The binder covers a surface of the target made of an exposed strand edge, the helical faces beside it and a neighbouring aromatic patch. The target is a restriction endonuclease domain-containing protein from Cyanobacteriota, possibly just one domain of it, and the binder is a 68-residue miniprotein.

Target sequence: MTQSPLCQYLSQWAKLEPQRCRQRNSRSFEVIYQGDWYSVADYPGSHGMIIAAVLDSCQQRQISCSFEYVPQSLDTPDKLQISCQSDRVIQHQDPEILTKIPEFLLEQYLIALKENQTVAQCS

Starting binder: LRVHPPPPDKPNPSVVATYYPDGSADVDVFVDPNDPEMREMLVKVAKRMMEMLMGGDRVAAEFKKANQ

Folding the sequences together gives this model.
């Protein structure tokens, strides 16, 4: 486990959809947004671009995404629930939850993508 | 961006956002009208979420400038 969760998800995306995500090395990737490729990595300056690319893919696939943020007390980390197409809603709780939206959104998108592709495996 | 009182079966304050396939988004804030401090905080969160959901063209333009 030498990669961040966001890089692990980007690597998975590149395997599942090479037409939308490409891995250049262990920490560097390219994503497509509205027909153009953009270089991204796991640093704050790339997070907006990763979100935009995932949402662009959701548009192309006719997937809705939903988010619910619930603030907590001073001693309790805030909660966020995210889903993309899937009936599976994942809840996260983290003191920096809004900065982790890119990895949470990409995780949910990959779950939806894999569900569309699992029919041959489960029966 | 819409602001509502919390429904009876969901008493906690929250921000709910939906991104639709046509590229539009809805963001709703649920907060007690008598709690202006929570309202101000949740409106800030809601605006940040709206910028994340709707800012793709601006972000892409900034990336093209930075990436040559």
């Amino acid at each position: 486990m030498t990669q961040s969760p966001l890089c692990q998800y980007l690597s998975q995306w590149a395997k599942l959809e090479p037409q939308r995500c490409r891995q250049r090395n262990s920490r560097s990737f390219e994503v497509i947004y509205q027909g153009d490729w953009y270089s991204v990595a796991d640093y704050p300056g790339s997070h907006g671009m990763i979100i935009a690319a995932v949402l662009d893919s959701c548009q192309q696939r006719q997937i809705s995404c939903s988010f619910e943020y619930v603030p907590q007390s001073l001693d309790t980390p805030d909660k966020l629930q995210i889903s993309c197409q899937s009936d599976r809603v994942i809840q996260h709780q983290d003191p920096e939850i809004l900065t982790k939206i890119p990895e949470f959104l990409l995780e949910q998108y990959l779950i939806a993508l894999k569900e569309n592709q699992t029919v041959a495996q489960c029966s | 961006l819409r602001v509502h009182p919390p429904p009876p079966d969901k008493p906690n304050p929250s921000v709910v956002a939906t991104y639709y396939p046509d590229g539009s988004a809805d963001v709703d804030v649920f907060v007690d009208p008598n709690d202006p401090e929570m309202r101000e905080m949740l409106v800030k969160v809601a605006k940040r979420m709206m910028e994340m959901l709707m800012g793709g063209d601006r972000v892409a333009a900034e990336f093209k400038k930075a990436n040559q």

At the outset, the binder's second strand pairs with the target's strand from Cys65 to Tyr69. The binder's helix runs from target Pro71, past Phe67 and Leu98, to Tyr33 and Tyr38. All structures here are computed, as is every verdict on whether binding rises, falls or holds; nothing is measured. Substitutions are always in the binder, and each mutant is built on and compared with the current lead, initially the starting design.

If Ala17Val and Gly23Tyr were made, would predicted binding suffer? No, it would hold steady. Like alanine, valine at this strand position makes a backbone hydrogen bond with target Phe67 and rests against it. Tyr23 adds hydrogen bonds to target Asp56 and Gln59, while binder Met49 shifts from Phe67 to target Tyr69 and Leu98. The new contacts bring no net gain, and neither substitution is kept.

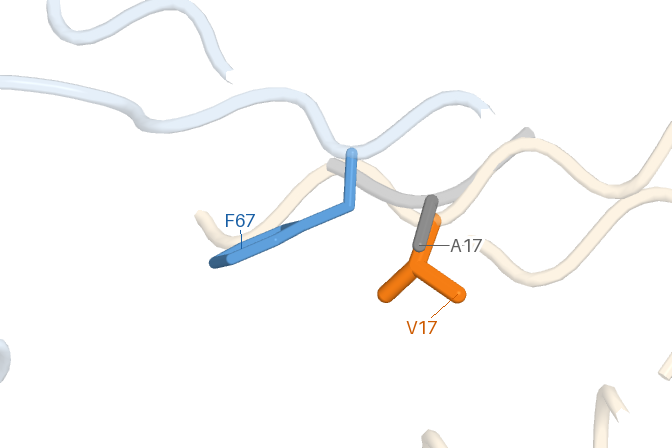
Ala17Val beside target Phe67, with the old side chain in gray, the new one in orange and the target's residues in blue. Dashes in these pictures mark polar contacts in a single prediction; a bond that most other predictions lack is treated as absent in the text.

With Ala17Arg and Met49Lys, is the binder predicted to become less sticky? Yes, less sticky. Arg17 retains the backbone bond but no longer packs against target Phe67, and Lys49 leaves that ring for target Leu98. Binder Pro13 and Met38 also lose target Pro71. Placing charges around a hydrophobic ring is a plausible cause, though the blame cannot be divided between them.

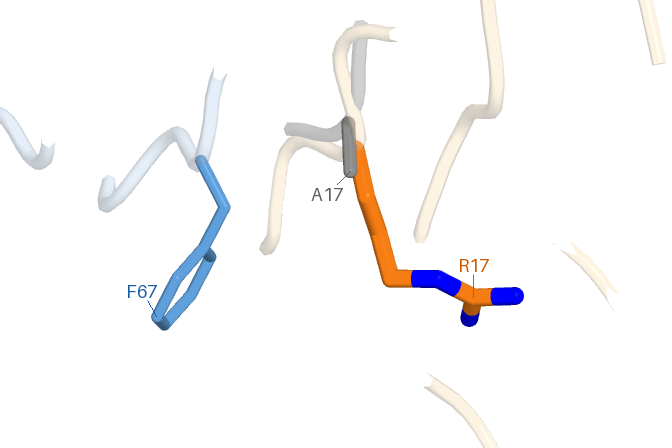
Ala17Arg with target Phe67.

In which direction do Pro6Leu and Tyr19Trp push predicted binding? Upward. Tyr19 lay against target Leu55; the larger tryptophan also reaches Cys58 and Gln59 while preserving the backbone bond to Cys65. Nearby, binder Pro21 gains a backbone hydrogen bond to target Gln59 and contact with Ile63. Loop position 6 has no lasting target contact with either residue, so tryptophan is the likelier contributor, though it is not tested alone. Both substitutions enter the current lead.

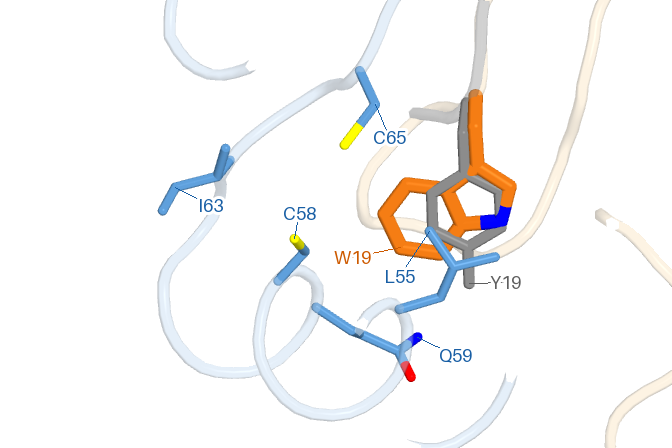
Tyr19Trp among target Leu55, Cys58, Gln59, Ile63 and Cys65.

With Pro21Gly and Met52Phe, would the binder be expected to hold on more firmly? No, less firmly. Pro21 sits in a loop against target Gln62, Ile63 and Ser64; glycine only grazes them and loses the bond to Gln59. In the helix, Phe52 meets target Ile51 and Ile101 just as methionine did. Losing proline's ring and rigidity may explain the decline, although a cost from phenylalanine cannot be excluded.

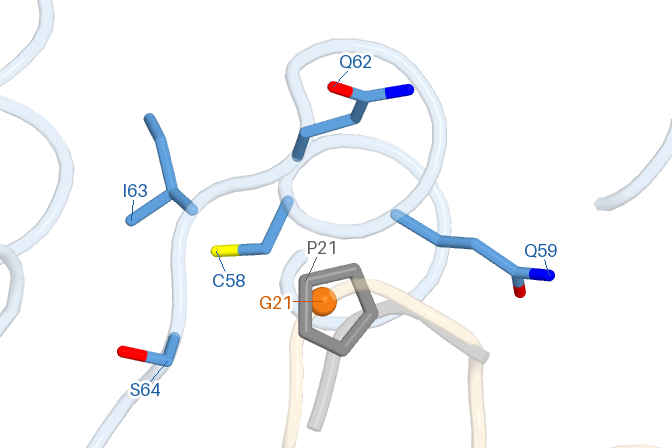
Pro21Gly near target Gln59, Gln62, Ile63 and Ser64.

Would swapping the current lead for the Ala17Arg and Asp57Val mutant improve predicted binding? No, it would be a large setback. Arg17 again fails to pack against target Phe67, and Val57 gives up the hydrogen bonding that aspartate had with target Tyr33. Binder Trp19 also slips off target Cys58 and Gln59. Arginine at 17 is common to this decline and an earlier one, which makes it suspect, but the lost polar anchor may add to the damage.

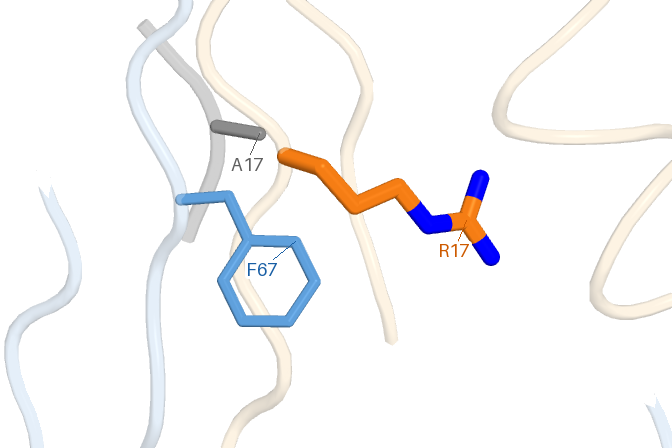
Ala17Arg next to target Phe67.

If Tyr20Arg and Met41Lys were made, would modelled binding suffer? No, it would be about the same. Strand position 20 only brushes target Ser64 with either side chain. In the helix, lysine gives up methionine's packing against target Pro71, which suggests that this contact is dispensable. The current lead stays.

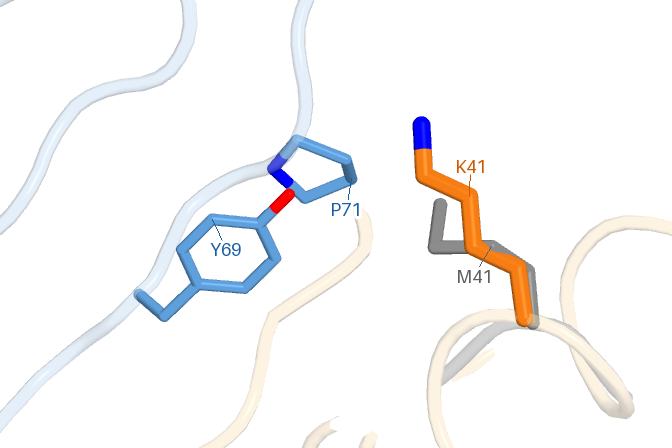
Met41Lys near target Tyr69 and Pro71.

Does Met52Ala make the binder less sticky in the prediction? No, it is about equally sticky. Methionine reaches target Ile51 and Ile101, whereas alanine scarcely meets even Ile51. Because this substitution comes alone, it shows that a hydrophobic contact can look useful yet add little to the predicted result. Methionine is retained.

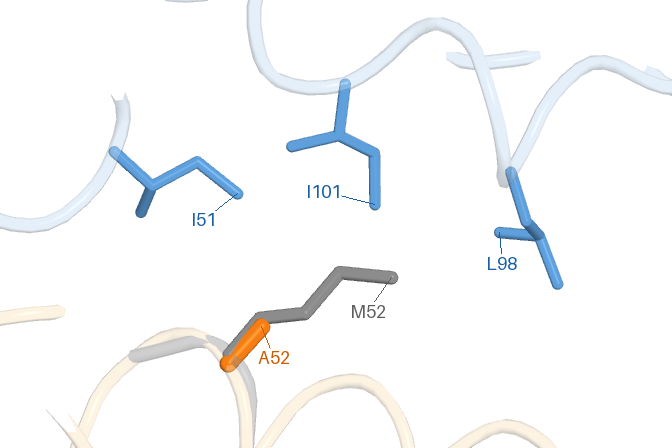
Met52Ala facing target Ile51, Leu98 and Ile101.

Which way does Asp22Asn move computed binding? Nowhere; it stays put. In the current lead this loop residue has only a glancing contact with target Gln59, and asparagine does the same. The negative charge here seems unimportant.

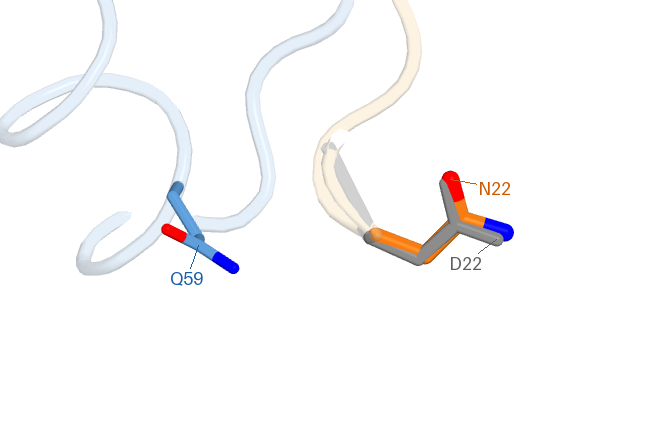
Asp22Asn beside target Gln59.

Would a binder carrying Pro13Tyr and Met49Glu be predicted to grip more firmly? No, about as firmly as before. Tyr13 settles against target Pro71, which the loop proline was only skimming. Glu49 loses methionine's packing with target Phe67, and binder Met41 loses Pro71. Gains and losses may cancel, but a charge at binder position 49 is evidently not always costly. Neither substitution is carried forward.

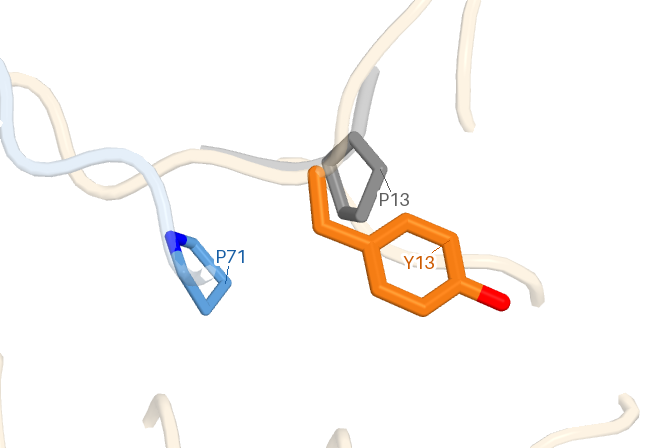
Pro13Tyr with target Pro71.

Would replacing the current lead with the Leu53Met and Phe63Leu mutant improve predicted binding? No, it is a sideways move. Both helix positions keep their partners: residue 53 lies against target Phe67, and residue 63 against target Tyr38 and Met49. These sites appear to accept more than one hydrophobic shape.

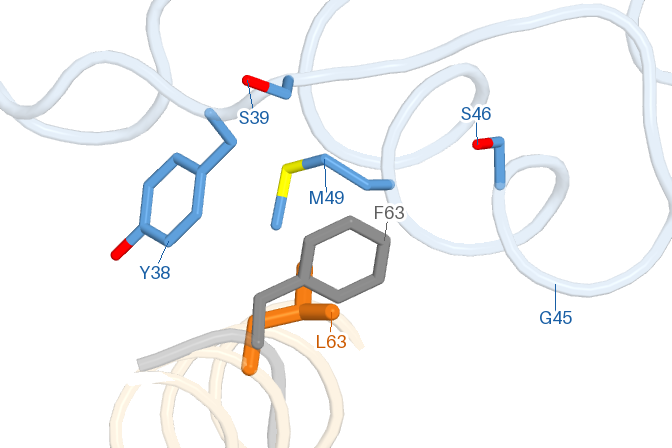
Phe63Leu near target Tyr38 and Met49.

If Val16Ile were made, would binding be expected to suffer? No, it would hold steady. Both side chains branch close to the backbone, which suits a strand, and both lean on target Glu68. The extra carbon finds no new partner, and valine stays.

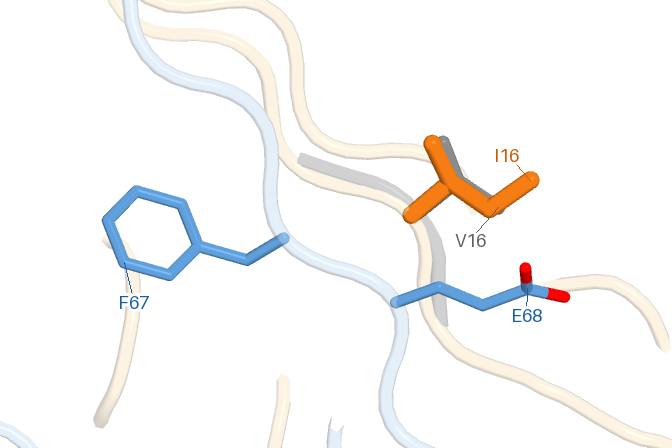
Val16Ile alongside target Phe67 and Glu68.

With Ala60Arg and Phe63Tyr, does the modelled binder become less sticky? No, it is about as sticky. Both helix residues keep their packing, and each adds a hydrogen bond: Arg60 to target Gln34, and Tyr63 to the backbone of target Ser39. Binder Lys64 loses its contact with target Tyr38. Such bonds may do little more than replace bonds to water, and the current lead stands.

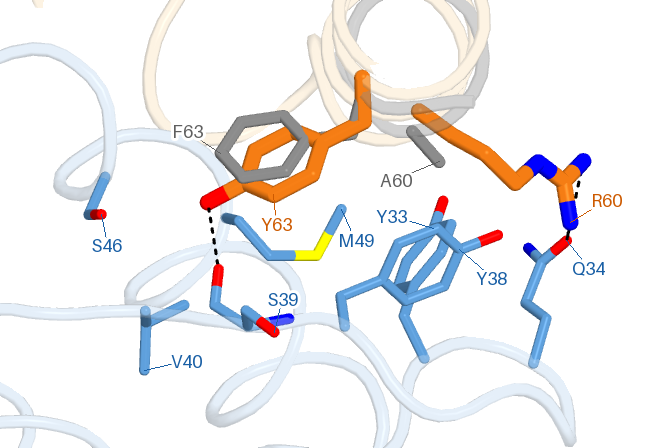
Phe63Tyr and Ala60Arg with target Tyr33, Gln34, Tyr38, Ser39 and Met49.

In which direction do Val15His and Met38Ile push predicted binding? Downward. His15 preserves valine's backbone bond and packing with target Tyr69, but Ile38 no longer reaches target Pro71 as methionine did. That loss could matter, as could a more polar residue against the tyrosine ring; this mutant cannot separate the two.

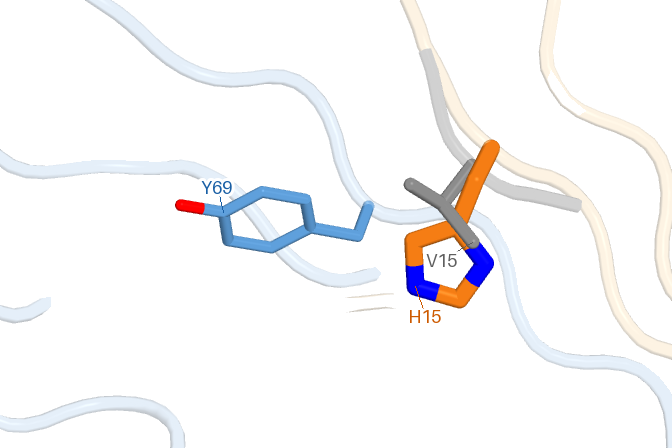
Val15His against target Tyr69.

With Trp19His and Gly56Ile, would the binder be predicted to hold the target more firmly? No, less firmly. Histidine keeps target Leu55 and the backbone bond to Cys65 but loses Cys58 and Gln59, and binder Pro21 loses its hold on target Gln59 and Ile63. This undoes the contacts that arrived with tryptophan, supporting the case for a large ring. Ile56 gains packing against target Tyr33 and Ala52, but binder Val59 loses target Met49, so that substitution may also carry a cost.

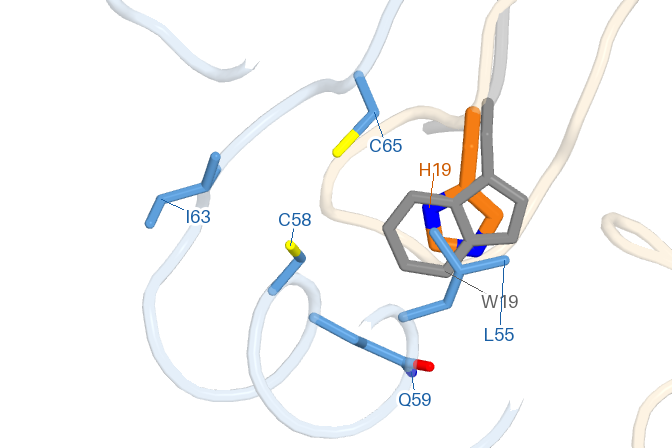
Trp19His among target Leu55, Cys58, Gln59, Ile63 and Cys65.

Would swapping the current lead for the Thr18Ile mutant improve predicted binding? Yes, it is an improvement. The contacts do not explain it, since both residues make only faint contact with target Cys65 and Ser66. Isoleucine may help steady the binder's pairing strand, but that is conjecture. Thr18Ile joins the current lead.

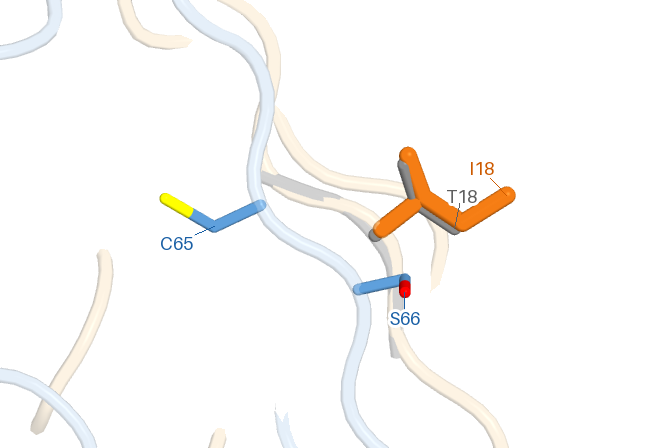
Thr18Ile near target Cys65 and Ser66.

If Val16Thr and Met52Val were made, would computed binding suffer? Yes, it would. Thr16 still rests on target Glu68. Val52 keeps target Ile51 but loses Ile101, and binder Arg48 loses target Leu98. Since alanine is tolerated at 52, shorter reach alone is a poor explanation. Valine's weak preference for helices or threonine's added polarity could be responsible.

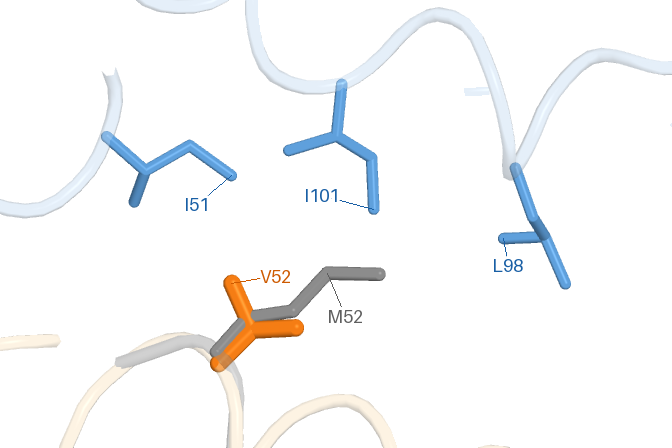
Met52Val facing target Ile51, Leu98 and Ile101.

Do Ser14Val and Arg48Ile leave the binder less sticky in the model? No, about equally sticky. Val14, on the pairing strand, packs against target Glu68, which serine hardly met. However, binder Val16 loses that contact and binder Lys10 loses its salt bridge to the same glutamate. Ile48 meets target Leu98 as arginine did, suggesting that nonpolar carbon is enough there. Neither substitution is kept.

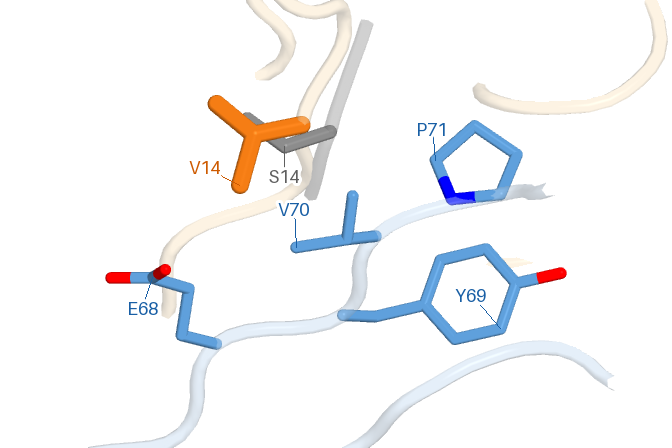
Ser14Val near target Glu68, Tyr69, Val70 and Pro71.

Which way do Ser14Arg and Phe63Leu move predicted binding? Upward. Unlike serine, Arg14 lies against target Glu68 and Val70, and it takes over the salt bridge to Glu68 from binder Lys10. Leu63 keeps phenylalanine's contacts with target Tyr38 and Met49. Phe63Leu appeared earlier in a mutant with no net effect, so arginine's mix of charge and packing is the more probable source, though it is not isolated. Both substitutions pass into the current lead.

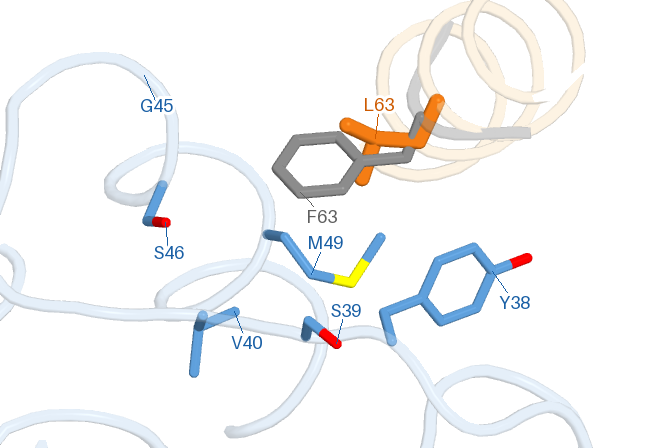
Phe63Leu beside target Tyr38 and Met49.

With Met52Leu, would the binder be expected to hold on more firmly? No, about as firmly as before. Leucine keeps target Ile51 but loses Ile101, and binder Arg48 again loses target Leu98. The same losses accompanied Met52Val, so they are unlikely to explain that earlier decline by themselves. Methionine stays.

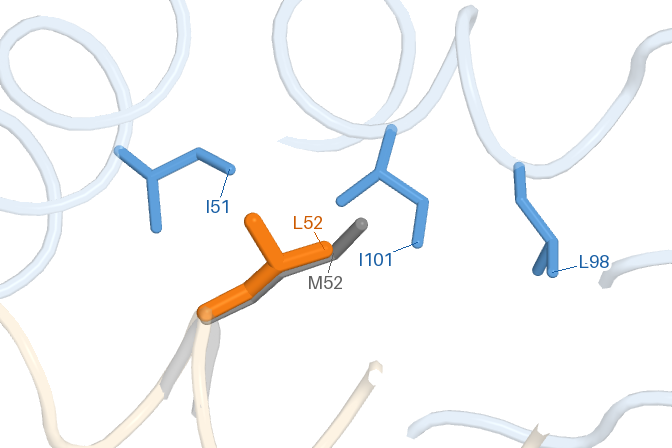
Met52Leu with target Ile51, Leu98 and Ile101.

The best design overall carries Pro6Leu, Ser14Arg, Thr18Ile, Tyr19Trp and Phe63Leu. It is predicted to bind far better than the starting design, and its interface is modelled with confidence.

Final binder: LRVHPLPPDKPNPRVVAIWYPDGSADVDVFVDPNDPEMREMLVKVAKRMMEMLMGGDRVAAELKKANQ

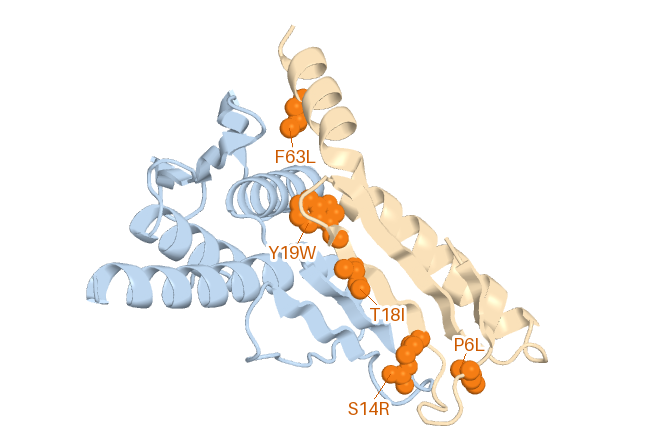
The whole final complex, with the target in pale blue, the binder in pale orange and the side chains that differ from the start as orange spheres.

For this target, the predictions favor a binder strand whose positions 15, 17 and 19 pair through the backbone with target Tyr69, Phe67 and Cys65. They favor small hydrophobic side chains at 15 and 17, isoleucine at 18, and a large aromatic at 19 that spans target Leu55, Cys58 and Gln59. Proline at binder position 21 suits the adjoining target loop, and a long, positive side chain at 14 suits target Glu68.

Along the binder's helix, the favored design keeps nonpolar residues at 38, 42, 45 and 53 against target Pro71, Tyr69, Leu98 and Phe67, and at 59, 60 and 63 against the patch around target Tyr38 and Met49. Binder Asp57 and Lys64 supply polar links to target Tyr33 and Asp36. Positions 20, 22, 41 and 48 appear forgiving, and 52 accepts alanine or leucine.

The predictions weigh most against arginine at 17, especially together with loss of Asp57. They also caution against a smaller ring at 19, glycine at 21, and the pairings Val15His with Met38Ile and Val16Thr with Met52Val, though all these warnings come from mutants with two substitutions. Extra hydrogen bonds around the rim bring no predicted gain in the mutants that add them at 23, 60 and 63.